A lysine on one helix of the target, a FAS1 domain-containing protein, was the most distinctive residue of this site. The starting design, an 82-residue minibinder, met its charge with acidic side chains and laid nonpolar ones against it.

Target sequence: MADIVDTAVNAGSFSTLVAAVKAAGLVDTLKGTGPFTVFAPTDEAFAKLPKGTVDALLQDIPKLKKILTYHVVSGKVMAADVVKLKSAKTVEGEDVKIDASNGVKINNATVTTPDVAADNGVIHIIDTVLIPA

Starting binder: SLYYRRLEREAERDAEEAFRAYMRYDRSGSPRDEAEAARLIRLALRKDDKLFMKGLLKVYKRHRVKRPLAMVAFVVKVEYHQ

A model of the two together, with the target as the first chain:
């Protein structure tokens, strides 16, 4: 079984996310002991951002790190536990809002595939990039 | 230290060389140019992947690269298919 980073690489739909993690210097962090819960946006989710947004973030690494760590929650929070929460504190420090009334939404993002297992945590696949305030 | 600064300069030179090779591939689309860019990236990553990436970000700024995502994605592809 693979760690979170290798799982995202092997799945093949997260090339933008993995590139961003690499550029931000967060690969070793996300390969760490964890456990981590990662809300992982697909390449399609990144494509919803205005053209050039990720390219600009690659030139503003502090901001890129804030956005990426906003997708990470410490601990292994399975979908069954996510649905019990109204919010979760991210590694970035600010909360995400959780709405489980009709499917599961994290802020404006819908969880499309929950509970993707990794050696050091869990991935919940989302259809929209999470942007902190 | 003088030794660490030498390693940083070496990584930046490796990043410049890899960047120029990637740009040739980006323009040509040829398998030969792809292979050369991949070769240079693999060599640089084996030396020190963190210093290579730090150097590459400096190279992007120096060349005023507007769309660096494509090359960073190519670097990840090369790294995971070595």
């Amino acid at each position: 079984m693979a760690d979170i980073v290798d799982t995202a690489v092997n799945a093949g739909s997260f090339s933008t996310l993995v590139a961003a993690v690499k550029a931000a210097g967060l690969v070793d962090t996300l390969k760490g002991t964890g456990p981590f819960t990662v809300f992982a946006p697909t390449d399609e989710a990144f494509a919803k951002l205005p053209k050039g947004t990720v390219d600009a973030l690659l030139q503003d690494i502090p901001k890129l790190k804030k956005i990426l760590t906003y997708h990470v929650v410490s601990g292994k929070v399975m979908a069954a536990d996510v649905v019990k929460l109204k919010s979760a504190k991210t590694v970035e420090g600010e909360d995400v809002k959780i709405d489980a009334s009709n499917g599961v939404k994290i802020n404006n993002a819908t969880v499309t595939t929950p509970d993707v297992a990794a050696d050091n945590g869990v991935i919940h696949i989302i259809d929209t990039v999470l942007i902190p305030a | 230290s003088l030794y660490y600064r030498r390693l940083e300069r070496e990584a930046e030179r490796d990043a410049e060389e890899a960047f120029r090779a990637y740009m040739r591939y980006d323009r040509s689309g040829s398998p030969r140019d792809e292979a050369e860019a991949a070769r240079l990236i693999r060599l640089a990553l084996r030396k020190d992947d963190k210093l290579f990436m730090k150097g590459l970000l400096k190279v992007y700024k120096r060349h005023r690269v507007k769309r660096p995502l494509a090359m960073v994605a190519f670097v990840v592809k090369v790294e995971y298919h070595q």

That lysine, target K22, formed salt bridges with binder D49 and E79 and packed against binder M53 and V76. Binder helices 3 and 4 supplied most of the interface, with helix 4 running from target D55 and L58 past A19 to V9. Every structure and outcome here was computed, and no binding was measured. Each step mutated the best design so far, called the parent sequence.

## Step 1: K50E/R67S

K50E/R67S was predicted to be advantageous and became the parent sequence. Binder R67, in the loop before helix 4, had rested on target D55 with its positive charge near target K51. Serine removed that likely repulsion and hydrogen-bonded to D55. On helix 3, K50E gave up a salt bridge to target D28. The serine seemed the likelier source of the gain, although neither mutation was tested alone.

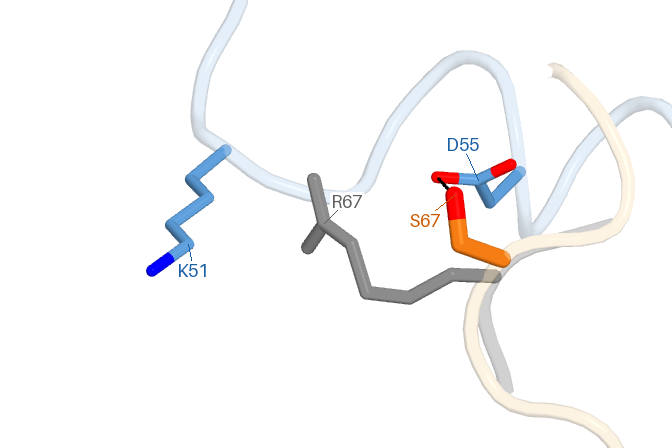
R67S beside target K51 and D55, with the old side chain in gray, the new one in orange and target residues in blue. Only one of the repeated predictions is pictured each time, with dashes for its possible hydrogen bonds; a bond that most other predictions lack is treated as absent in the text.

## Step 2: S30D

S30D was predicted to be neutral, so the parent sequence was kept. Neither serine nor aspartate at this binder loop position made steady contact with the target.

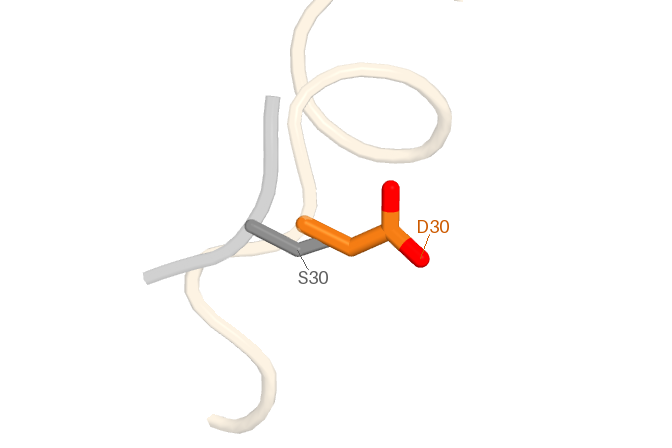
S30D, with no target residue near enough to draw.

## Step 3: S67N

The prediction for S67N was strongly deleterious, and serine stayed. Its hydrogen bond to target D55 gave way to a glancing contact in the variant. Asparagine can also donate hydrogen bonds, but its longer side chain probably could not place a donor as well as the compact hydroxyl did.

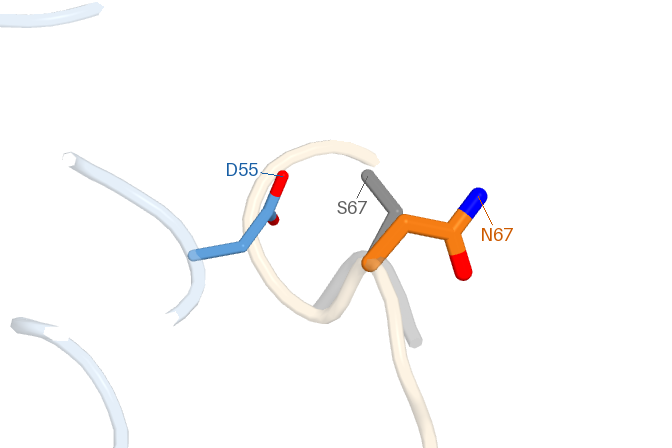
S67N next to target D55.

## Step 4: P68Y/V76W/E79R

P68Y/V76W/E79R was predicted to be severely damaging and was discarded. In the parent sequence, P68 lay against target D55 and L58, V76 against target V18 and K22, and E79 paired with K22. The variant could not be placed reliably, so its contacts were unknown. Added bulk along helix 4 and a positive charge facing the lysine were both plausible causes.

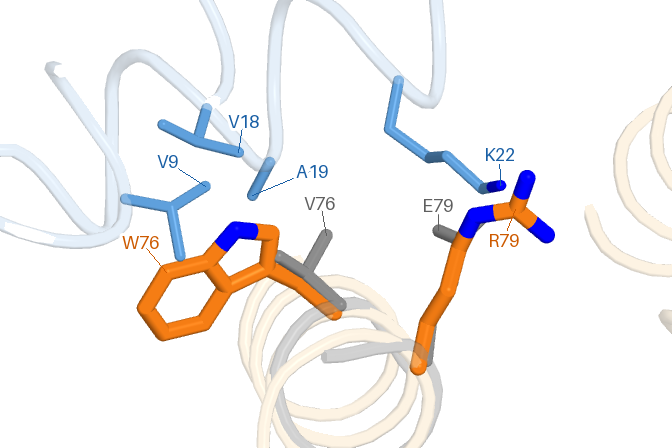
V76W and E79R laid onto the parent's pose, with target V9, V18, A19 and K22.

## Step 5: Q82H

Q82H came out as tolerated in the prediction, with no gain to carry forward. The binder's last residue had no lasting hold on the target before or after the mutation.

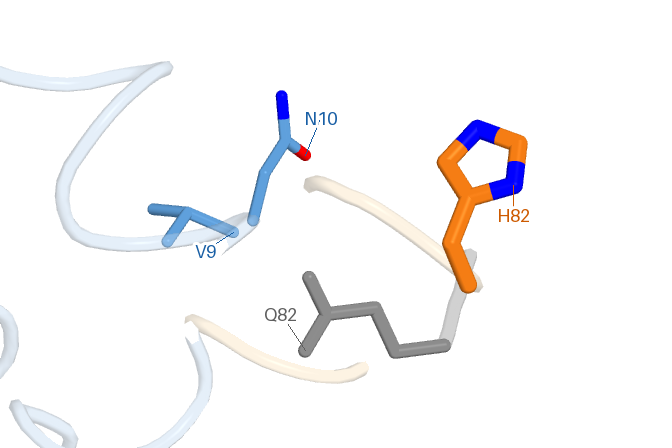
Q82H with target V9 and N10.

## Step 6: E79W

On its own, E79W was predicted to be highly deleterious and was dropped. It removed the helix 4 carboxylate that paired with target K22, and no dependable binding pose remained. This suggested that the salt bridge mattered, though the bulk of tryptophan may have added to the harm.

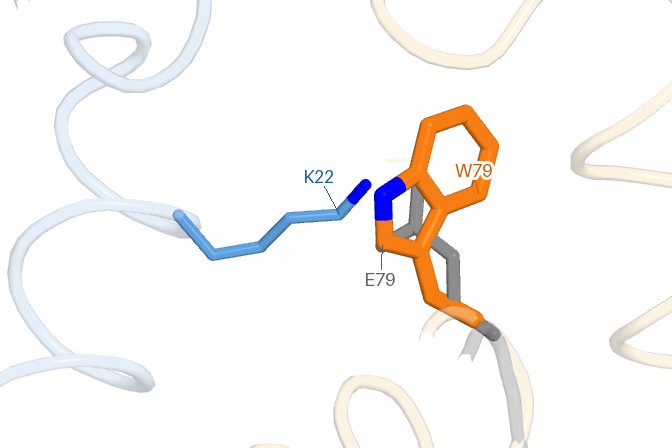
E79W superimposed on the parent's pose, beside target K22.

## Step 7: D49L/A73L/E79M

D49L/A73L/E79M was predicted to be very damaging and was not kept. Both acidic partners of target K22 were gone, and the binder adopted a different pose. Its position 73, formerly just brushing target A19, now packed against target K63 and I67, while binder M79 leaned on target P50 and binder L49 grazed it. The acids may have helped specify where the binder sat, something nonpolar side chains do less selectively.

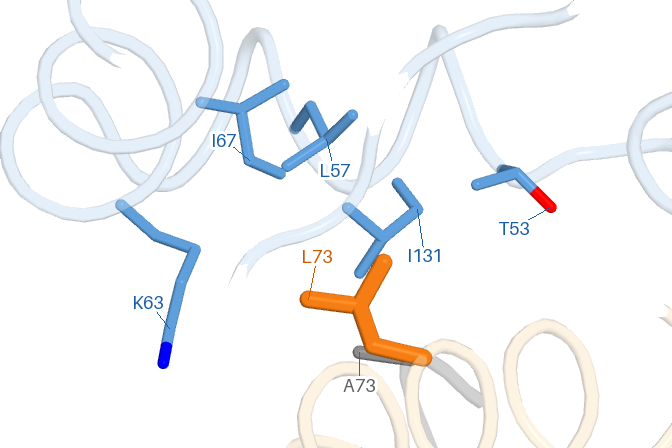
A73L with the old binder laid onto the new pose, among target T53, L57, K63, I67 and I131.

## Step 8: L45R

A strongly deleterious effect was predicted for L45R, so leucine remained. This residue on binder helix 2 had only skimmed target K22, but arginine brought a positive charge close to it. Repulsion was the likely problem, suggesting that even a marginal contact position can be sensitive to charge.

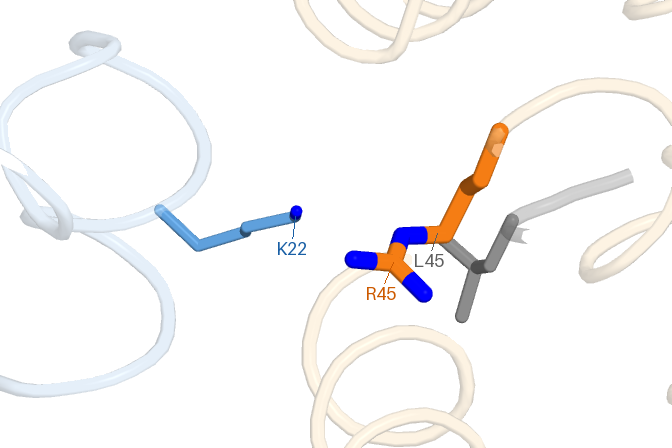
L45R near target K22.

## Step 9: Y4E/Y22W/A73K

Y4E/Y22W/A73K was predicted to be beneficial, and all three mutations entered the parent sequence. Where binder A73 had hardly reached target A19, lysine extended from helix 4 to pack against and hydrogen-bond with target S15 and T16. Its long chain and terminal amine suit such small hydroxyl-bearing residues. Binder P68 also picked up contact with target Q59. Binder positions 4 and 22, on helix 1, had no persistent partner on the target in either form, making A73K the likeliest contributor without isolating it.

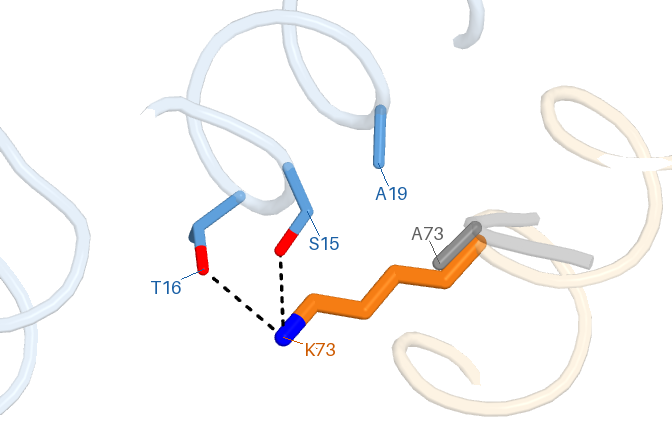
A73K with target S15, T16 and A19.

## Step 10: Y60L

Y60L was advantageous in the prediction and was carried forward. The helix 3 tyrosine had only grazed target Q59, and leucine made no steady contact at all. Nearby, however, binder L57 gained packing against target A23, and binder K61 took over from P68 against target Q59. The benefit may have been indirect, through a small resettling of helix 3.

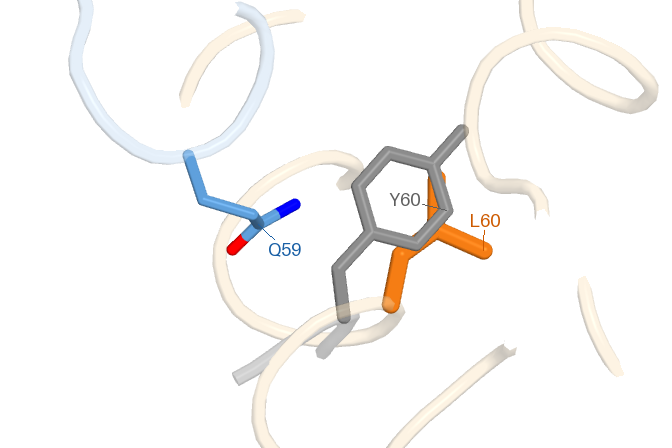
Y60L near target Q59.

## Step 11: M53R/V72R/K73G

M53R/V72R/K73G was predicted to be severely deleterious and was rejected. Binder M53 had packed against target K22, V72 against target A19, and K73 against target S15 and T16, whereas the variant had no trustworthy pose. Any of the mutations could have contributed: R53 by repelling the target lysine, R72 by crowding a close nonpolar contact, or G73 by losing its side chain and loosening the helix.

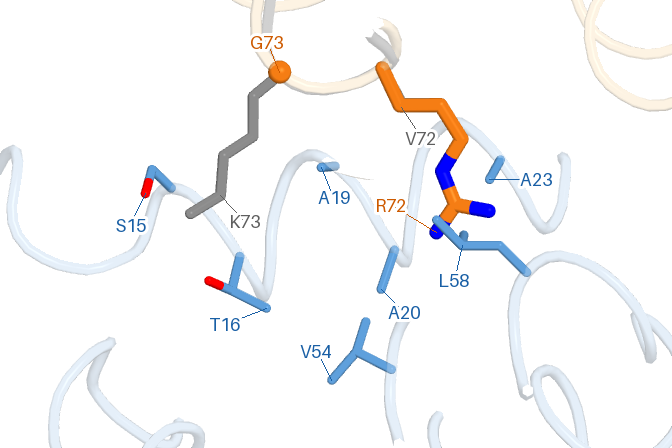
V72R and K73G placed on the parent's pose, with target residues including S15, T16, A19 and L58.

## Step 12: L69F/E79W

The pair L69F/E79W was predicted to be highly damaging and was set aside. Binder L69 had nestled among target T16, V54 and L58, and binder E79 had paired with target K22. No reliable pose emerged for the variant. Since E79W alone had done the same to an earlier parent sequence, this step said little about phenylalanine.

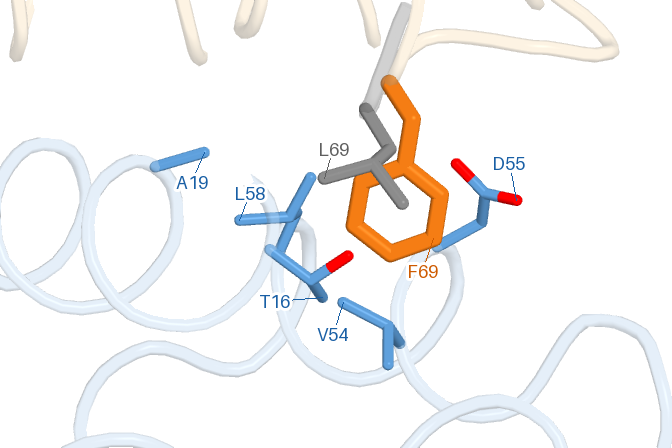
L69F overlaid on the parent's pose, with target T16, A19, V54, D55 and L58.

## Step 13: L57R/P68Y/L69N

L57R/P68Y/L69N gave a strongly deleterious prediction, leaving the parent sequence unchanged. Binder N69 kept the backbone hydrogen bond to target D55 and contact with V54, but lost target T16 and L58. Binder R57 held target I61 but lost A23. Binder Y68 added a backbone hydrogen bond to D55 and packing on target Q59, while the bond from binder S67 to D55 disappeared. Replacing leucines with polar residues on a largely nonpolar patch, together with that lost bond, probably cost more than the new contacts returned.

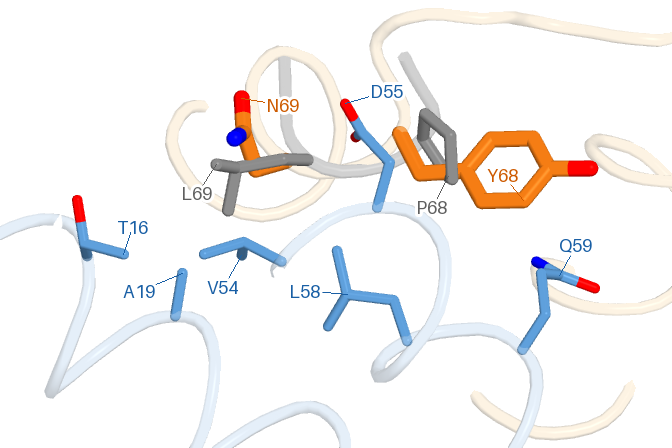
L69N and P68Y with target T16, A19, V54, D55, L58 and Q59.

## Step 14: V75T

V75T was predicted to be tolerated but was not adopted. The helix 4 valine had made only slight contact with target K22, and the similarly shaped threonine made no steady one, so that touch apparently counted for little.

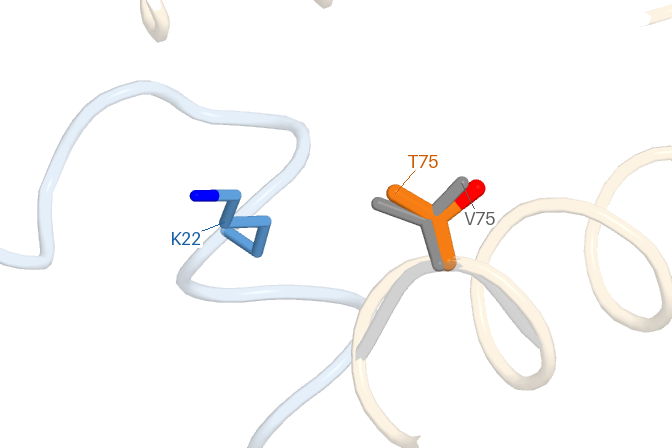
V75T beside target K22.

## Step 15: D49E/Y80I/H81F

D49E/Y80I/H81F was predicted to be damaging and was left behind. Binder E49 still formed a salt bridge with target K22, binder I80 still packed against target V9, and binder position 81 remained without a steady partner. The contacts did not explain the decline.

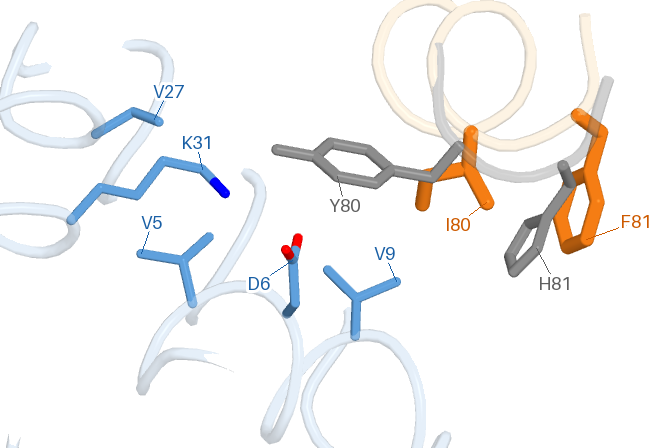
Y80I and H81F with target V5, D6, V9, V27 and K31.

## Step 16: L45S/M53E/V76Y

A severely damaging effect was predicted for L45S/M53E/V76Y, so the parent sequence stood. Binder S45 gave up the leucine's faint touch on target K22, while binder E53 kept the methionine's packing on that lysine and added a salt bridge. Binder Y76 retained target V18 and K22, reached A19 and hydrogen-bonded to the backbone of A23. These richer contacts did not account for the result. Crowding by the tyrosine, the cost of burying another acid or weaker packing within the binder may have been responsible.

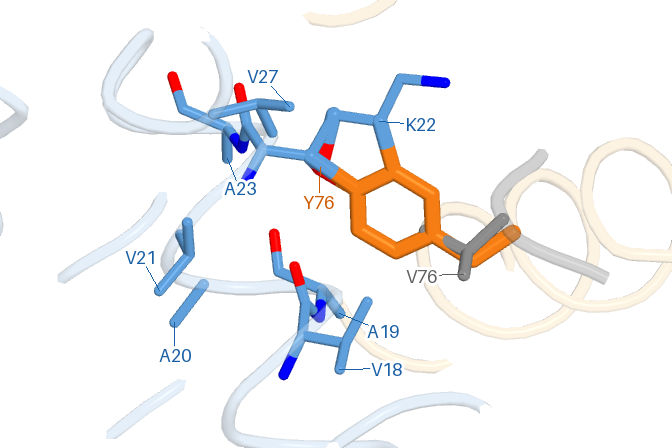
V76Y with target residues including V18, A19, K22 and A23.

## Step 17: K61E

The charge reversal K61E was predicted to be neutral, and lysine was retained. Both side chains packed from helix 3 against target Q59, an uncharged partner that seemed indifferent to the sign of the charge.

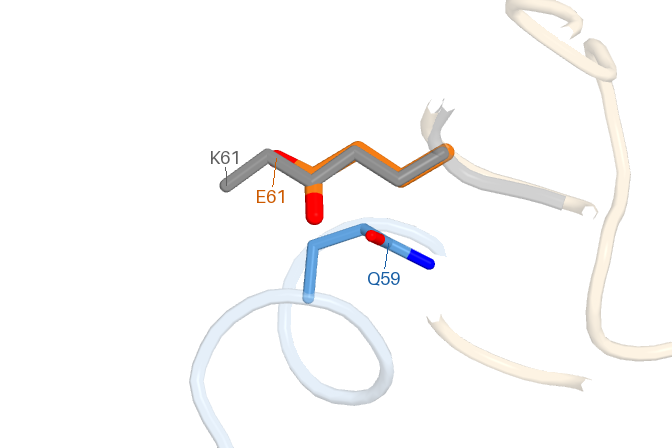
K61E next to target Q59.

## Step 18: L69A/V75M

L69A/V75M was predicted to be deleterious and was not retained. Binder A69 preserved the backbone hydrogen bond to target D55 but lost the packing on target T16, V54 and L58, and binder K73 no longer lay against target S15. Binder M75 gained contact with target K22, as did binder M53 with target A23. Those additions may have been too little to make up for the missing leucine, though neither mutation was tested alone.

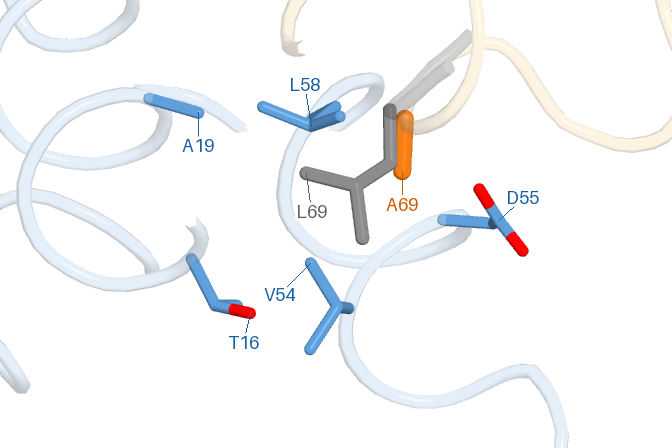
L69A with target T16, A19, V54, D55 and L58.

## Step 19: L45K/L57M/P68S

The prediction for L45K/L57M/P68S was damaging, and none of its mutations was kept. Binder K45 put a positive charge near target K22, as arginine had earlier. Binder M57 held target A23 and I61 and added L58. Binder S68 stayed against L58, traded the proline's packing on target D55 for a backbone hydrogen bond, and hydrogen-bonded to target Q59. Binder Y80 gained a hydrogen bond to target D6, but binder S67 lost its bond to D55. That loss and repulsion from K22 were both plausible costs.

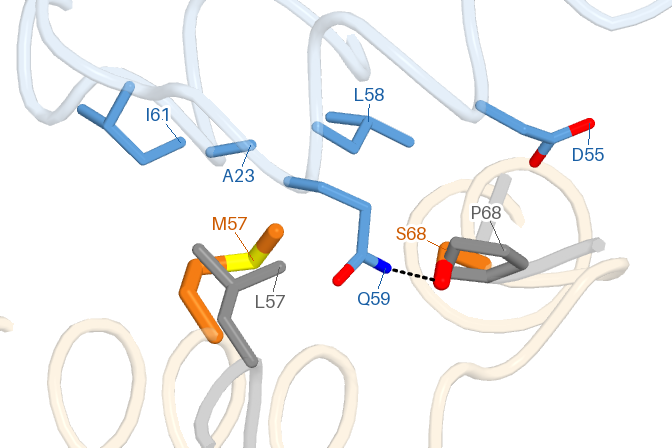
L57M and P68S with target A23, D55, L58, Q59 and I61.

## The resulting design

The best design overall came from step 10. It carried Y4E/Y22W/K50E/Y60L/R67S/A73K, a combination predicted to be strongly advantageous over the start, and its interface was modelled with confidence.

Final binder: SLYERRLEREAERDAEEAFRAWMRYDRSGSPRDEAEAARLIRLALRKDDELFMKGLLKVLKRHRVKSPLAMVKFVVKVEYHQ

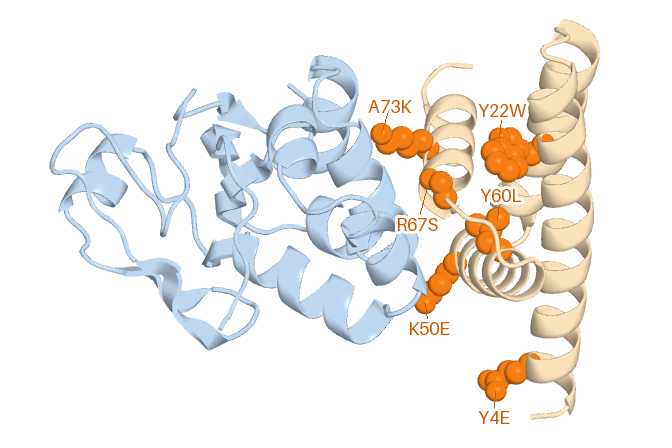
The whole final complex, with the target in pale blue, the binder in pale orange and the side chains that differ from the start as orange spheres.

The predictions favored a binder that met target K22 with two acids, D49 and E79, and flanked it with the moderately sized nonpolar side chains of M53 and V76. At target D55, they favored a small hydrogen-bonding serine at binder position 67, followed by P68 and by L69, which filled the space among target T16, V54 and L58. Binder L57, V72 and Y80 extended the nonpolar contact over target A23, I61, A19 and V9, while the long donor side chain of binder K73 reached target S15 and T16. Binder positions 30, 61, 75 and 82 tolerated the single substitutions tried.

The predictions disfavored positive charge near target K22, replacing binder E79, and lengthening binder S67 to asparagine. Variants with large aromatics at binder position 76, a replacement for P68, or a small or polar residue at 69 also fared badly, though those mutations always came with others. Extra contacts alone did not ensure a predicted gain.